Side-chain changes in a minibinder against a bacterial PaaI family thioesterase

The target is a bacterial PaaI family thioesterase: MVEDRLKRLWEFGPMFVEGTPHGAMLGIKFVAIDIDRATLSLPYDKKLVGNKETGVLHGGVLTTLLDQACGLAAIASFKEMMAVATLDLRIDYMRAAEPGKTIIAEAHAYKTTKHIAFVRGIAHEGDVNDPVATSQASFMTTAMGRKSPKKGDRQKAIQELPKPASNPEGQKA

The starting design is an 82-residue minibinder with three helices: SDAEDRRAVARILEAARPAINRVFDLDSDDPEAQRLLDELMSLAGDLYLIYKRNEGTPHRDYYYYQFSRFFNAVARAMAHHQ

In silico complex, binder last:
């Protein structure tokens, strides 16, 4: 049902954004999600500056922002929640992002096949008609079908489970 | 409180371990596989909420680590069944 799917996407979106350490380290924030669409933001942070004299952000910041926004829109375009991998991401840069401004990335999955979503993204500072950058991307679901579990798959998932903190005497907070 | 939240994290991870283990043993068309994936995602949501209520405290990094590592484990389980 569409209403239940939207509820699950709204629960998933923040986890997706903050669960990827690279994007979380940049301070990328979840803003909104809908069927086929996602919006993320990147507040300005001087830790991200590539040129200290101008305050201009590191060049890879926009790439990460658009890849994550488009990836989330791709996830939102499949009928079931699925893991995706980037097949292609092309970015057209119109101008440098203005220091001090929050960047908004809006992504739209405009065509979704059984296994591939095609997504457009736009990064702007409040005016979609004055973009900082735009993107064209495609994403594929990470697996086509089920195979018998392999030992390596289970071990990798278990290795990613967090370990409990060391068990200090007293078992206290 | 931090003490209560640390106990909640421990309970969530304890509940998740057998589910993570078992989910890789099932065929994707087995309804139990989807049930376990849904359970695991719900547990990730619980860890996320615990992290968020601690985000402004000195304990933030501990709760972020618990959430982030678990979320990635769940993502791997989801990918296995696609």

Binder helices 2 and 3 meet a helical stretch of the target that presents Phe12, Pro14, Met15, Phe16, Glu18 and Gly19. Helices 1 and 3 hold a second target segment, roughly Asp153 to Ala165, while the binder's C-terminal end reaches target Met81 to Ala83, Thr142 and Ala143. All structures and binding effects here are computed, not measured. Each candidate is compared with the parent sequence, meaning the best design so far.

1. F70P replaces a helix 3 phenylalanine that rests against target Leu161. The candidate underperforms in silico and is set aside. Pro70 still touches target Leu161 and adds Pro162, but binder Phe71 loses target Phe12 and binder Gln82 loses target Ala83. Proline lacks a backbone amide hydrogen, so it probably disturbs this contact-rich helix.

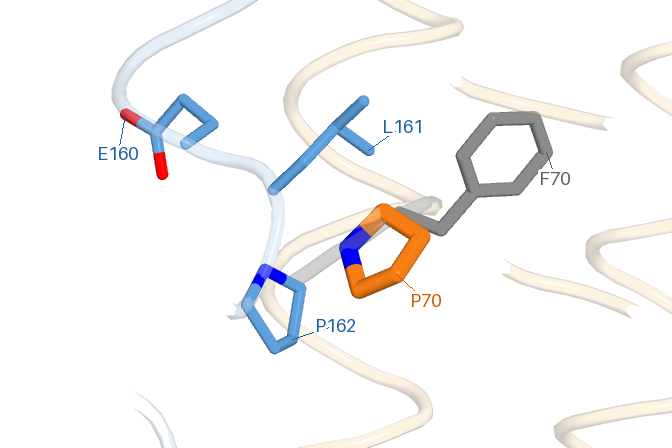
F70P near target Glu160, Leu161 and Pro162, with the old side chain gray, the new one orange and target residues blue. In every panel, a dashed line is a polar contact in that particular model; the text follows the consensus of the predictions, so the two can differ.

2. G45P changes a helix 2 glycine that only grazes target Met15. The modelled interaction gets much weaker, and the parent sequence stands. No reliable arrangement of the complex emerges. A likely cause is that proline distorts the helix facing this part of the target.

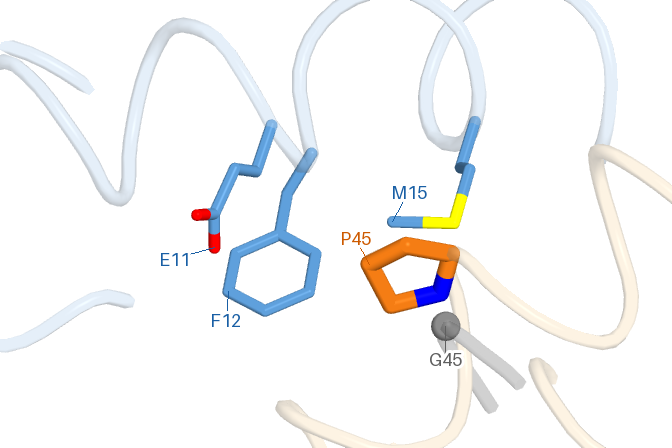
G45P with target Glu11, Phe12 and Met15.

3. Y51K puts lysine in place of a helix 2 tyrosine that hydrogen-bonds to target Glu18. This is a far poorer predicted binder and is dropped. It cannot be placed on the target with confidence. Lysine could in principle pair with glutamate, so the contacts alone do not explain the size of the loss.

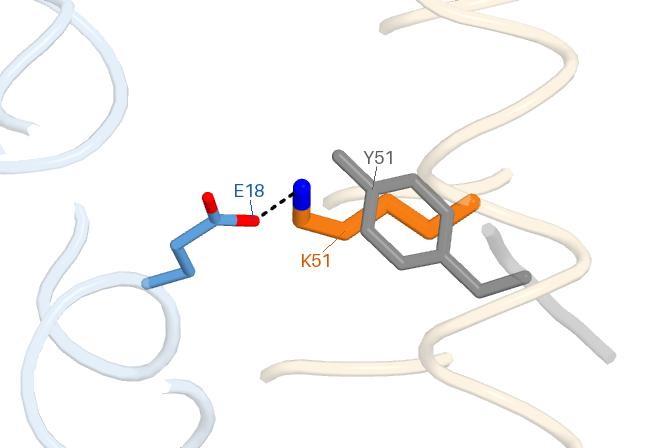
Y51K beside target Glu18.

4. Y48N alters a helix 2 tyrosine that lies over target Pro14, Met15 and Glu18 and hydrogen-bonds to that glutamate. The change is expected to hurt badly and is not kept. The binding geometry becomes uncertain, plausibly because a short, polar asparagine cannot cover the largely nonpolar surface under the ring.

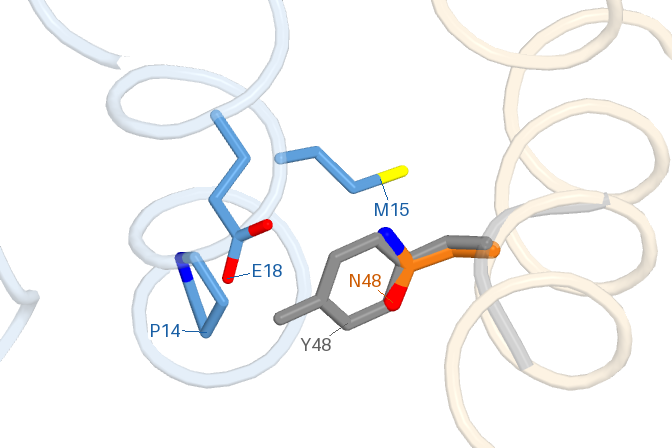
Y48N, laid onto the parent sequence's pose, with target Pro14, Met15 and Glu18.

5. F71L exchanges a helix 3 phenylalanine nestled among target Phe12, Met15, Phe16 and Gly19. The candidate underperforms by a wide margin in silico, so Phe71 stays. No dependable complex is predicted. Leucine is also hydrophobic, which suggests that this spot needs the size or flat shape of the ring.

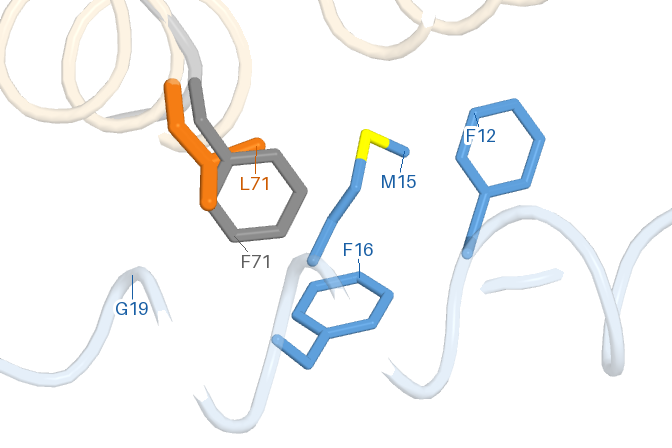
F71L among target Phe12, Met15, Phe16 and Gly19.

6. D25Q neutralizes a helix 1 aspartate that forms a salt bridge with target Arg154. Predicted binding is about the same, and the parent sequence is retained. Gln25 hardly reaches the arginine, while binder Arg76 gains packing against target Glu160. The bridge appears to contribute little, as is common for ion pairs that compete with water.

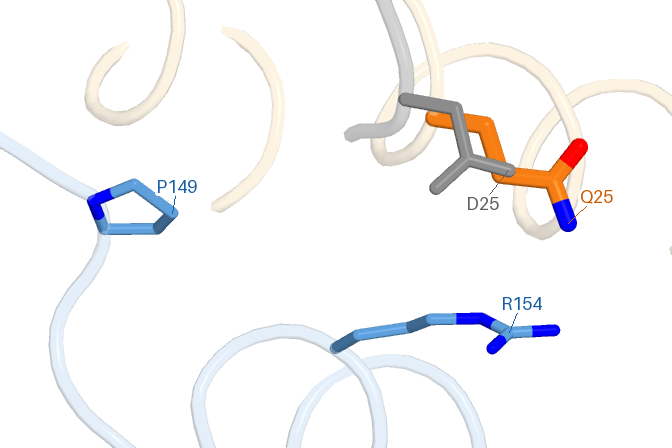
D25Q with target Pro149 and Arg154.

7. G45Y places a large aromatic side chain on helix 2, where glycine makes only marginal contact with target Met15. The candidate outperforms in silico and becomes the parent sequence. Tyr45 lies against target Glu11, Phe12 and Met15, probably filling space that glycine leaves empty. Binder Asp38 gains a salt bridge to target Arg8, and binder Met41 reaches target Phe16. The hydrogen bond from binder Tyr51 to target Glu18 disappears, so that bond seems dispensable.

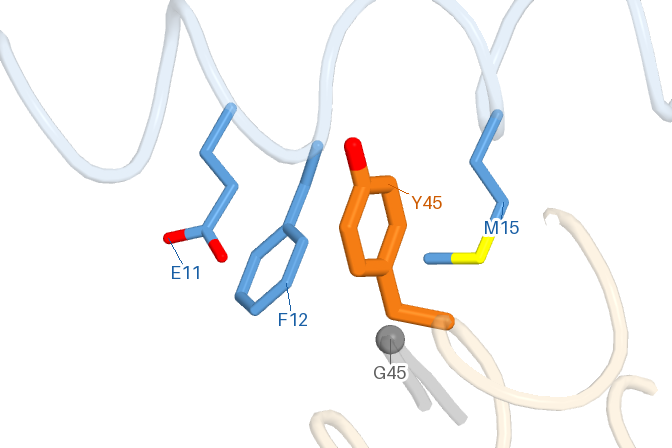
G45Y with target Glu11, Phe12 and Met15.

8. E14F swaps a helix 1 glutamate that now touches target Pro164. The modelled interaction is essentially unchanged, and the change is left out. Phe14 touches the same proline; elsewhere, binder Tyr51 regains its hydrogen bond and binder Asp38 loses its salt bridge. Rings often stack well on proline, but here one apparently offers no net advantage.

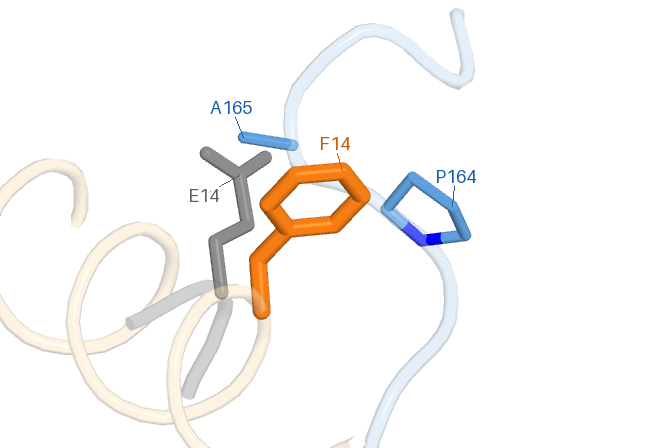
E14F near target Pro164 and Ala165.

9. Y48R substitutes arginine for the helix 2 tyrosine, which in this parent sequence covers target Pro14, Met15 and Gly19. The result is a much poorer predicted binder and is discarded. Its position on the target is unresolved. Although target Glu18 is nearby, a flexible, charged side chain is probably a poor substitute for a ring on this nonpolar patch.

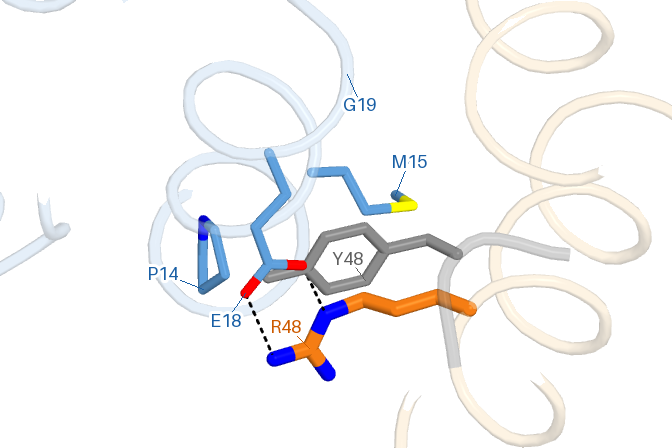
Y48R with target Pro14, Met15, Glu18 and Gly19.

10. K52Y removes a helix 2 lysine that pairs with target Glu18 but also sits near the like charge of target Lys29. The modelled interaction gets far weaker, so Lys52 remains. There is no trustworthy structure to inspect. The salt bridge may be worth more than the repulsion costs, or tyrosine may simply fit badly.

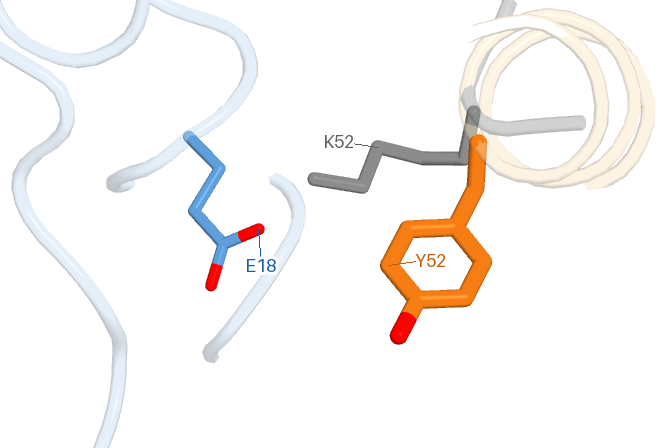
K52Y beside target Glu18.

11. F67T changes a helix 3 phenylalanine lying against target Met15 and Gly19. In silico the candidate underperforms severely and is not carried forward. No convincing binding mode is found. Glycine leaves the target backbone open to a flat ring, and threonine is probably too short to reach it, besides being less favorable in a helix.

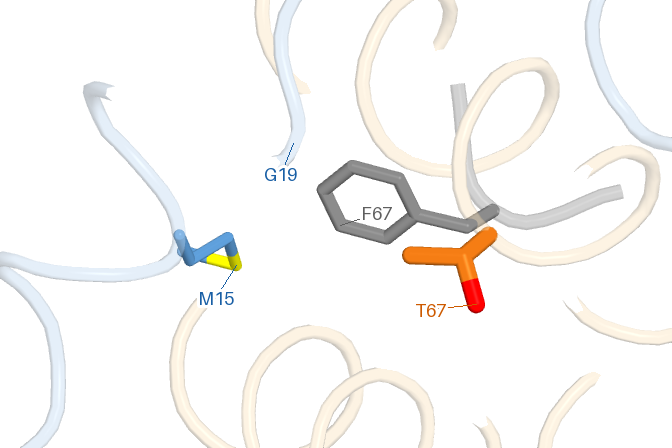
F67T with target Met15 and Gly19.

12. Y45F takes the hydroxyl off the helix 2 tyrosine that contacts target Glu11, Phe12 and Met15. Predicted binding holds level, and the parent sequence keeps Tyr45. Phe45 meets the same target residues, which suggests that the ring supplies the benefit at this position.

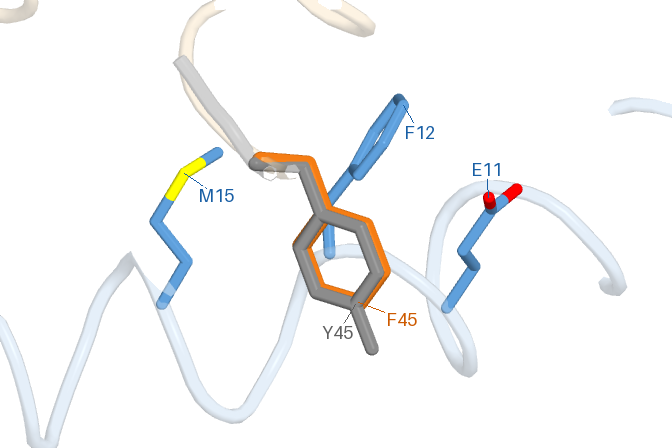
Y45F with target Glu11, Phe12 and Met15.

13. A75M lengthens a helix 3 alanine that just brushes target Ala83. The change is expected to help and joins the parent sequence. Met75 itself still scarcely touches that residue. Elsewhere, binder Ser28 gains a hydrogen bond to target Lys150, binder His80 meets target Asp153, and binder Arg76 no longer sits close to the positive target Lys156. The benefit may be indirect, since the methionine's own contacts do not account for it.

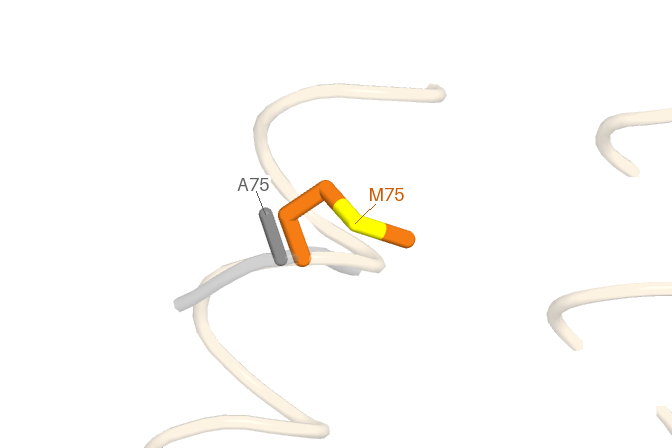
A75M, with no target residue close enough to be drawn.

14. Y48F removes the hydroxyl from the helix 2 ring over target Pro14, Met15 and Gly19. The modelled interaction gets stronger, making this candidate the parent sequence. Phe48 keeps those contacts and adds packing against target Glu18, although binder Asn21 and Ser28 lose their hydrogen bonds to the target. A fully nonpolar ring likely suits the patch because it preserves the shape without a hydroxyl that needs a partner.

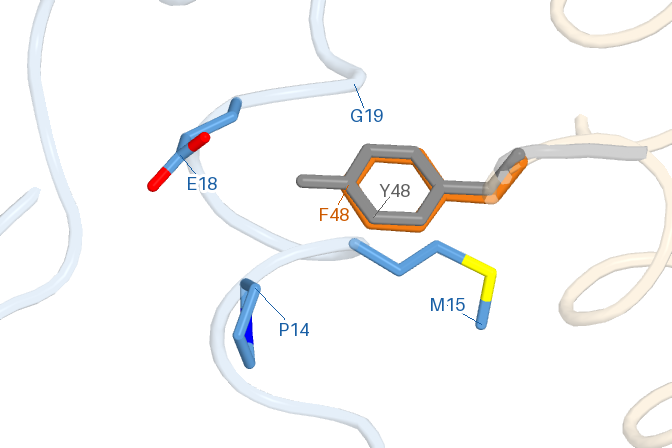
Y48F with target Pro14, Met15, Glu18 and Gly19.

15. F24D puts an acid in place of a helix 1 phenylalanine that leans on target Asp153, Arg154 and Ala157. The candidate performs about equally in silico and is not adopted. Asp24 only skims target Lys151, and the binder shifts. Its Ala10 and Glu14 now touch target Pro164 and its Ile20 touches target Ile158, while its Asp25 loses the bridge to target Arg154. The new contacts may offset those lost.

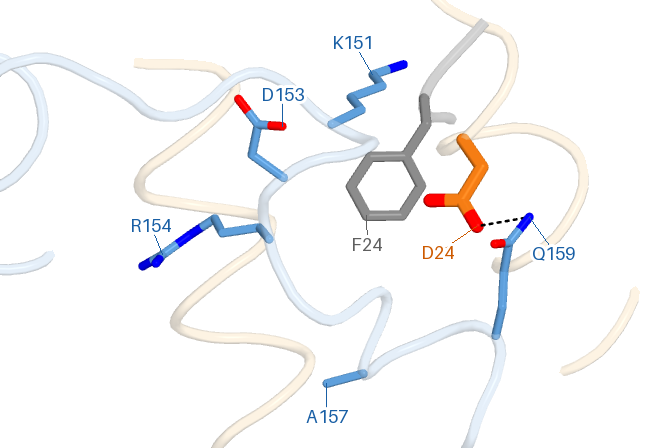
F24D with target Lys151, Asp153, Arg154, Ala157 and Gln159.

16. Q82T shortens the binder's terminal glutamine, which touches target Ala83 and Ala143 and hydrogen-bonds to target Thr142 and the Ala83 backbone. It is a poorer predicted binder, so Gln82 stays. Thr82 rests on target Met82 and forms backbone-to-backbone hydrogen bonds with target Ala143 and Met144. These apparently do not make up for the bonds available to the longer glutamine.

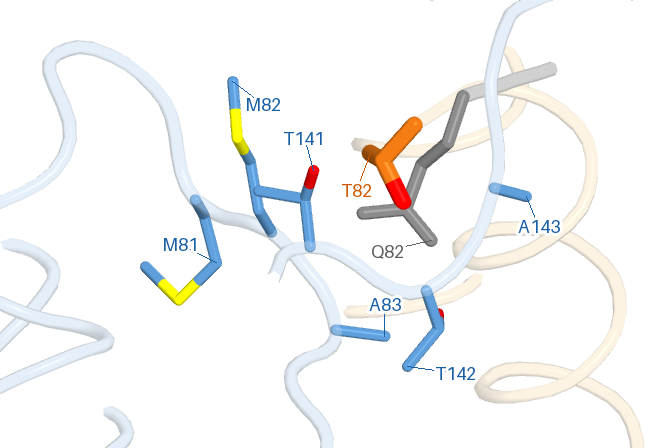
Q82T with target Met81, Met82, Ala83, Thr141, Thr142 and Ala143.

17. F48V sets a small, branched side chain where the helix 2 ring spans target Pro14, Met15, Glu18 and Gly19. The change is expected to hurt greatly and is rejected. The prediction settles on no clear complex. Hydrophobicity alone seems insufficient, as only the aromatic residues tried here sustain the modelled interface.

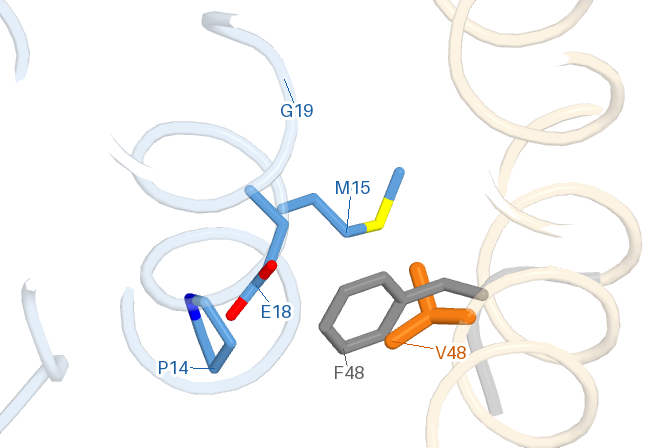
F48V with target Pro14, Met15, Glu18 and Gly19.

18. F67S replaces the helix 3 ring on target Met15 and Gly19 with serine. The modelled interaction gets much weaker, and the parent sequence is unchanged. Ser67 makes no consistent contact with the target. Binder Met41 and Tyr45 also lose target Met15, and binder Tyr64 loses its hydrogen bond to the backbone of target Gly19. Together with the threonine result, this suggests that the ring both supplies contact and holds neighboring packing in place.

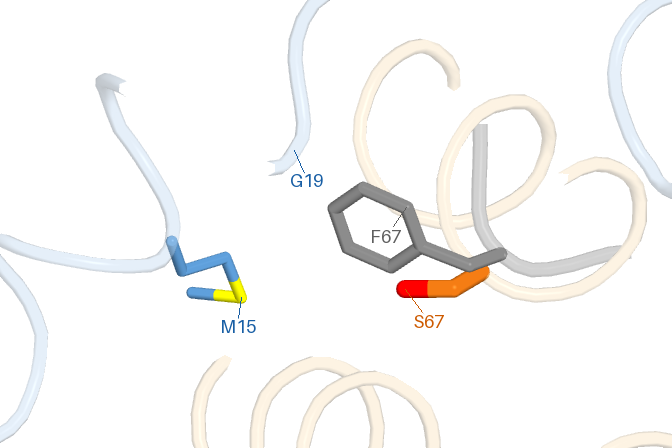
F67S with target Met15 and Gly19.

The best design overall is candidate 14, which carries G45Y/Y48F/A75M: SDAEDRRAVARILEAARPAINRVFDLDSDDPEAQRLLDELMSLAYDLFLIYKRNEGTPHRDYYYYQFSRFFNAVMRAMAHHQ

It is a far better predicted binder than the starting design, and its interface is modelled with confidence.

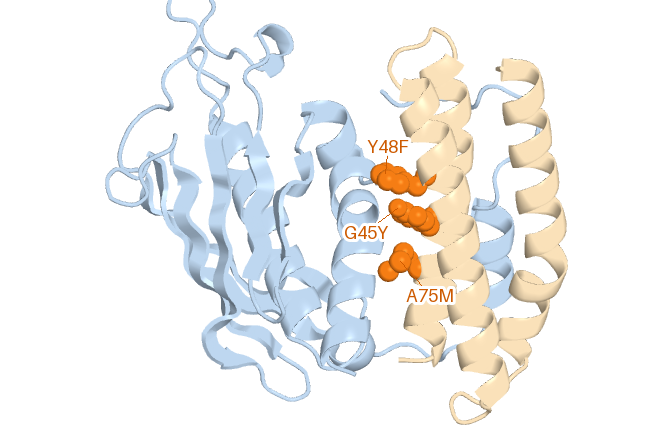
The whole final complex, with the target pale blue, the binder pale orange and side chains that differ from the start as orange spheres.

The predictions favor, above all, a cluster of aromatic rings around target Met15 and its helical neighbors. On the binder, phenylalanine is the best residue tried at positions 48, 67 and 71, and tyrosine or phenylalanine serves about equally at 45. Methionine is preferred to alanine at binder position 75, and in the final complex it touches target Phe16 and Ala83.

Around this core, the predictions favor keeping binder Tyr51, Lys52, Phe70 and Gln82. The lysine pairs with target Glu18, the phenylalanine lies on target Leu161 and Pro162, and the glutamine hydrogen-bonds to target Ala83 and Thr142. Helix 1 looks more forgiving, since the changes tried at binder positions 14, 24 and 25 leave predicted binding about level. The changes to avoid, on this computed evidence, are proline within the contacting helices and small, polar or charged replacements for the core rings, where even leucine at 71 or valine at 48 falls far short.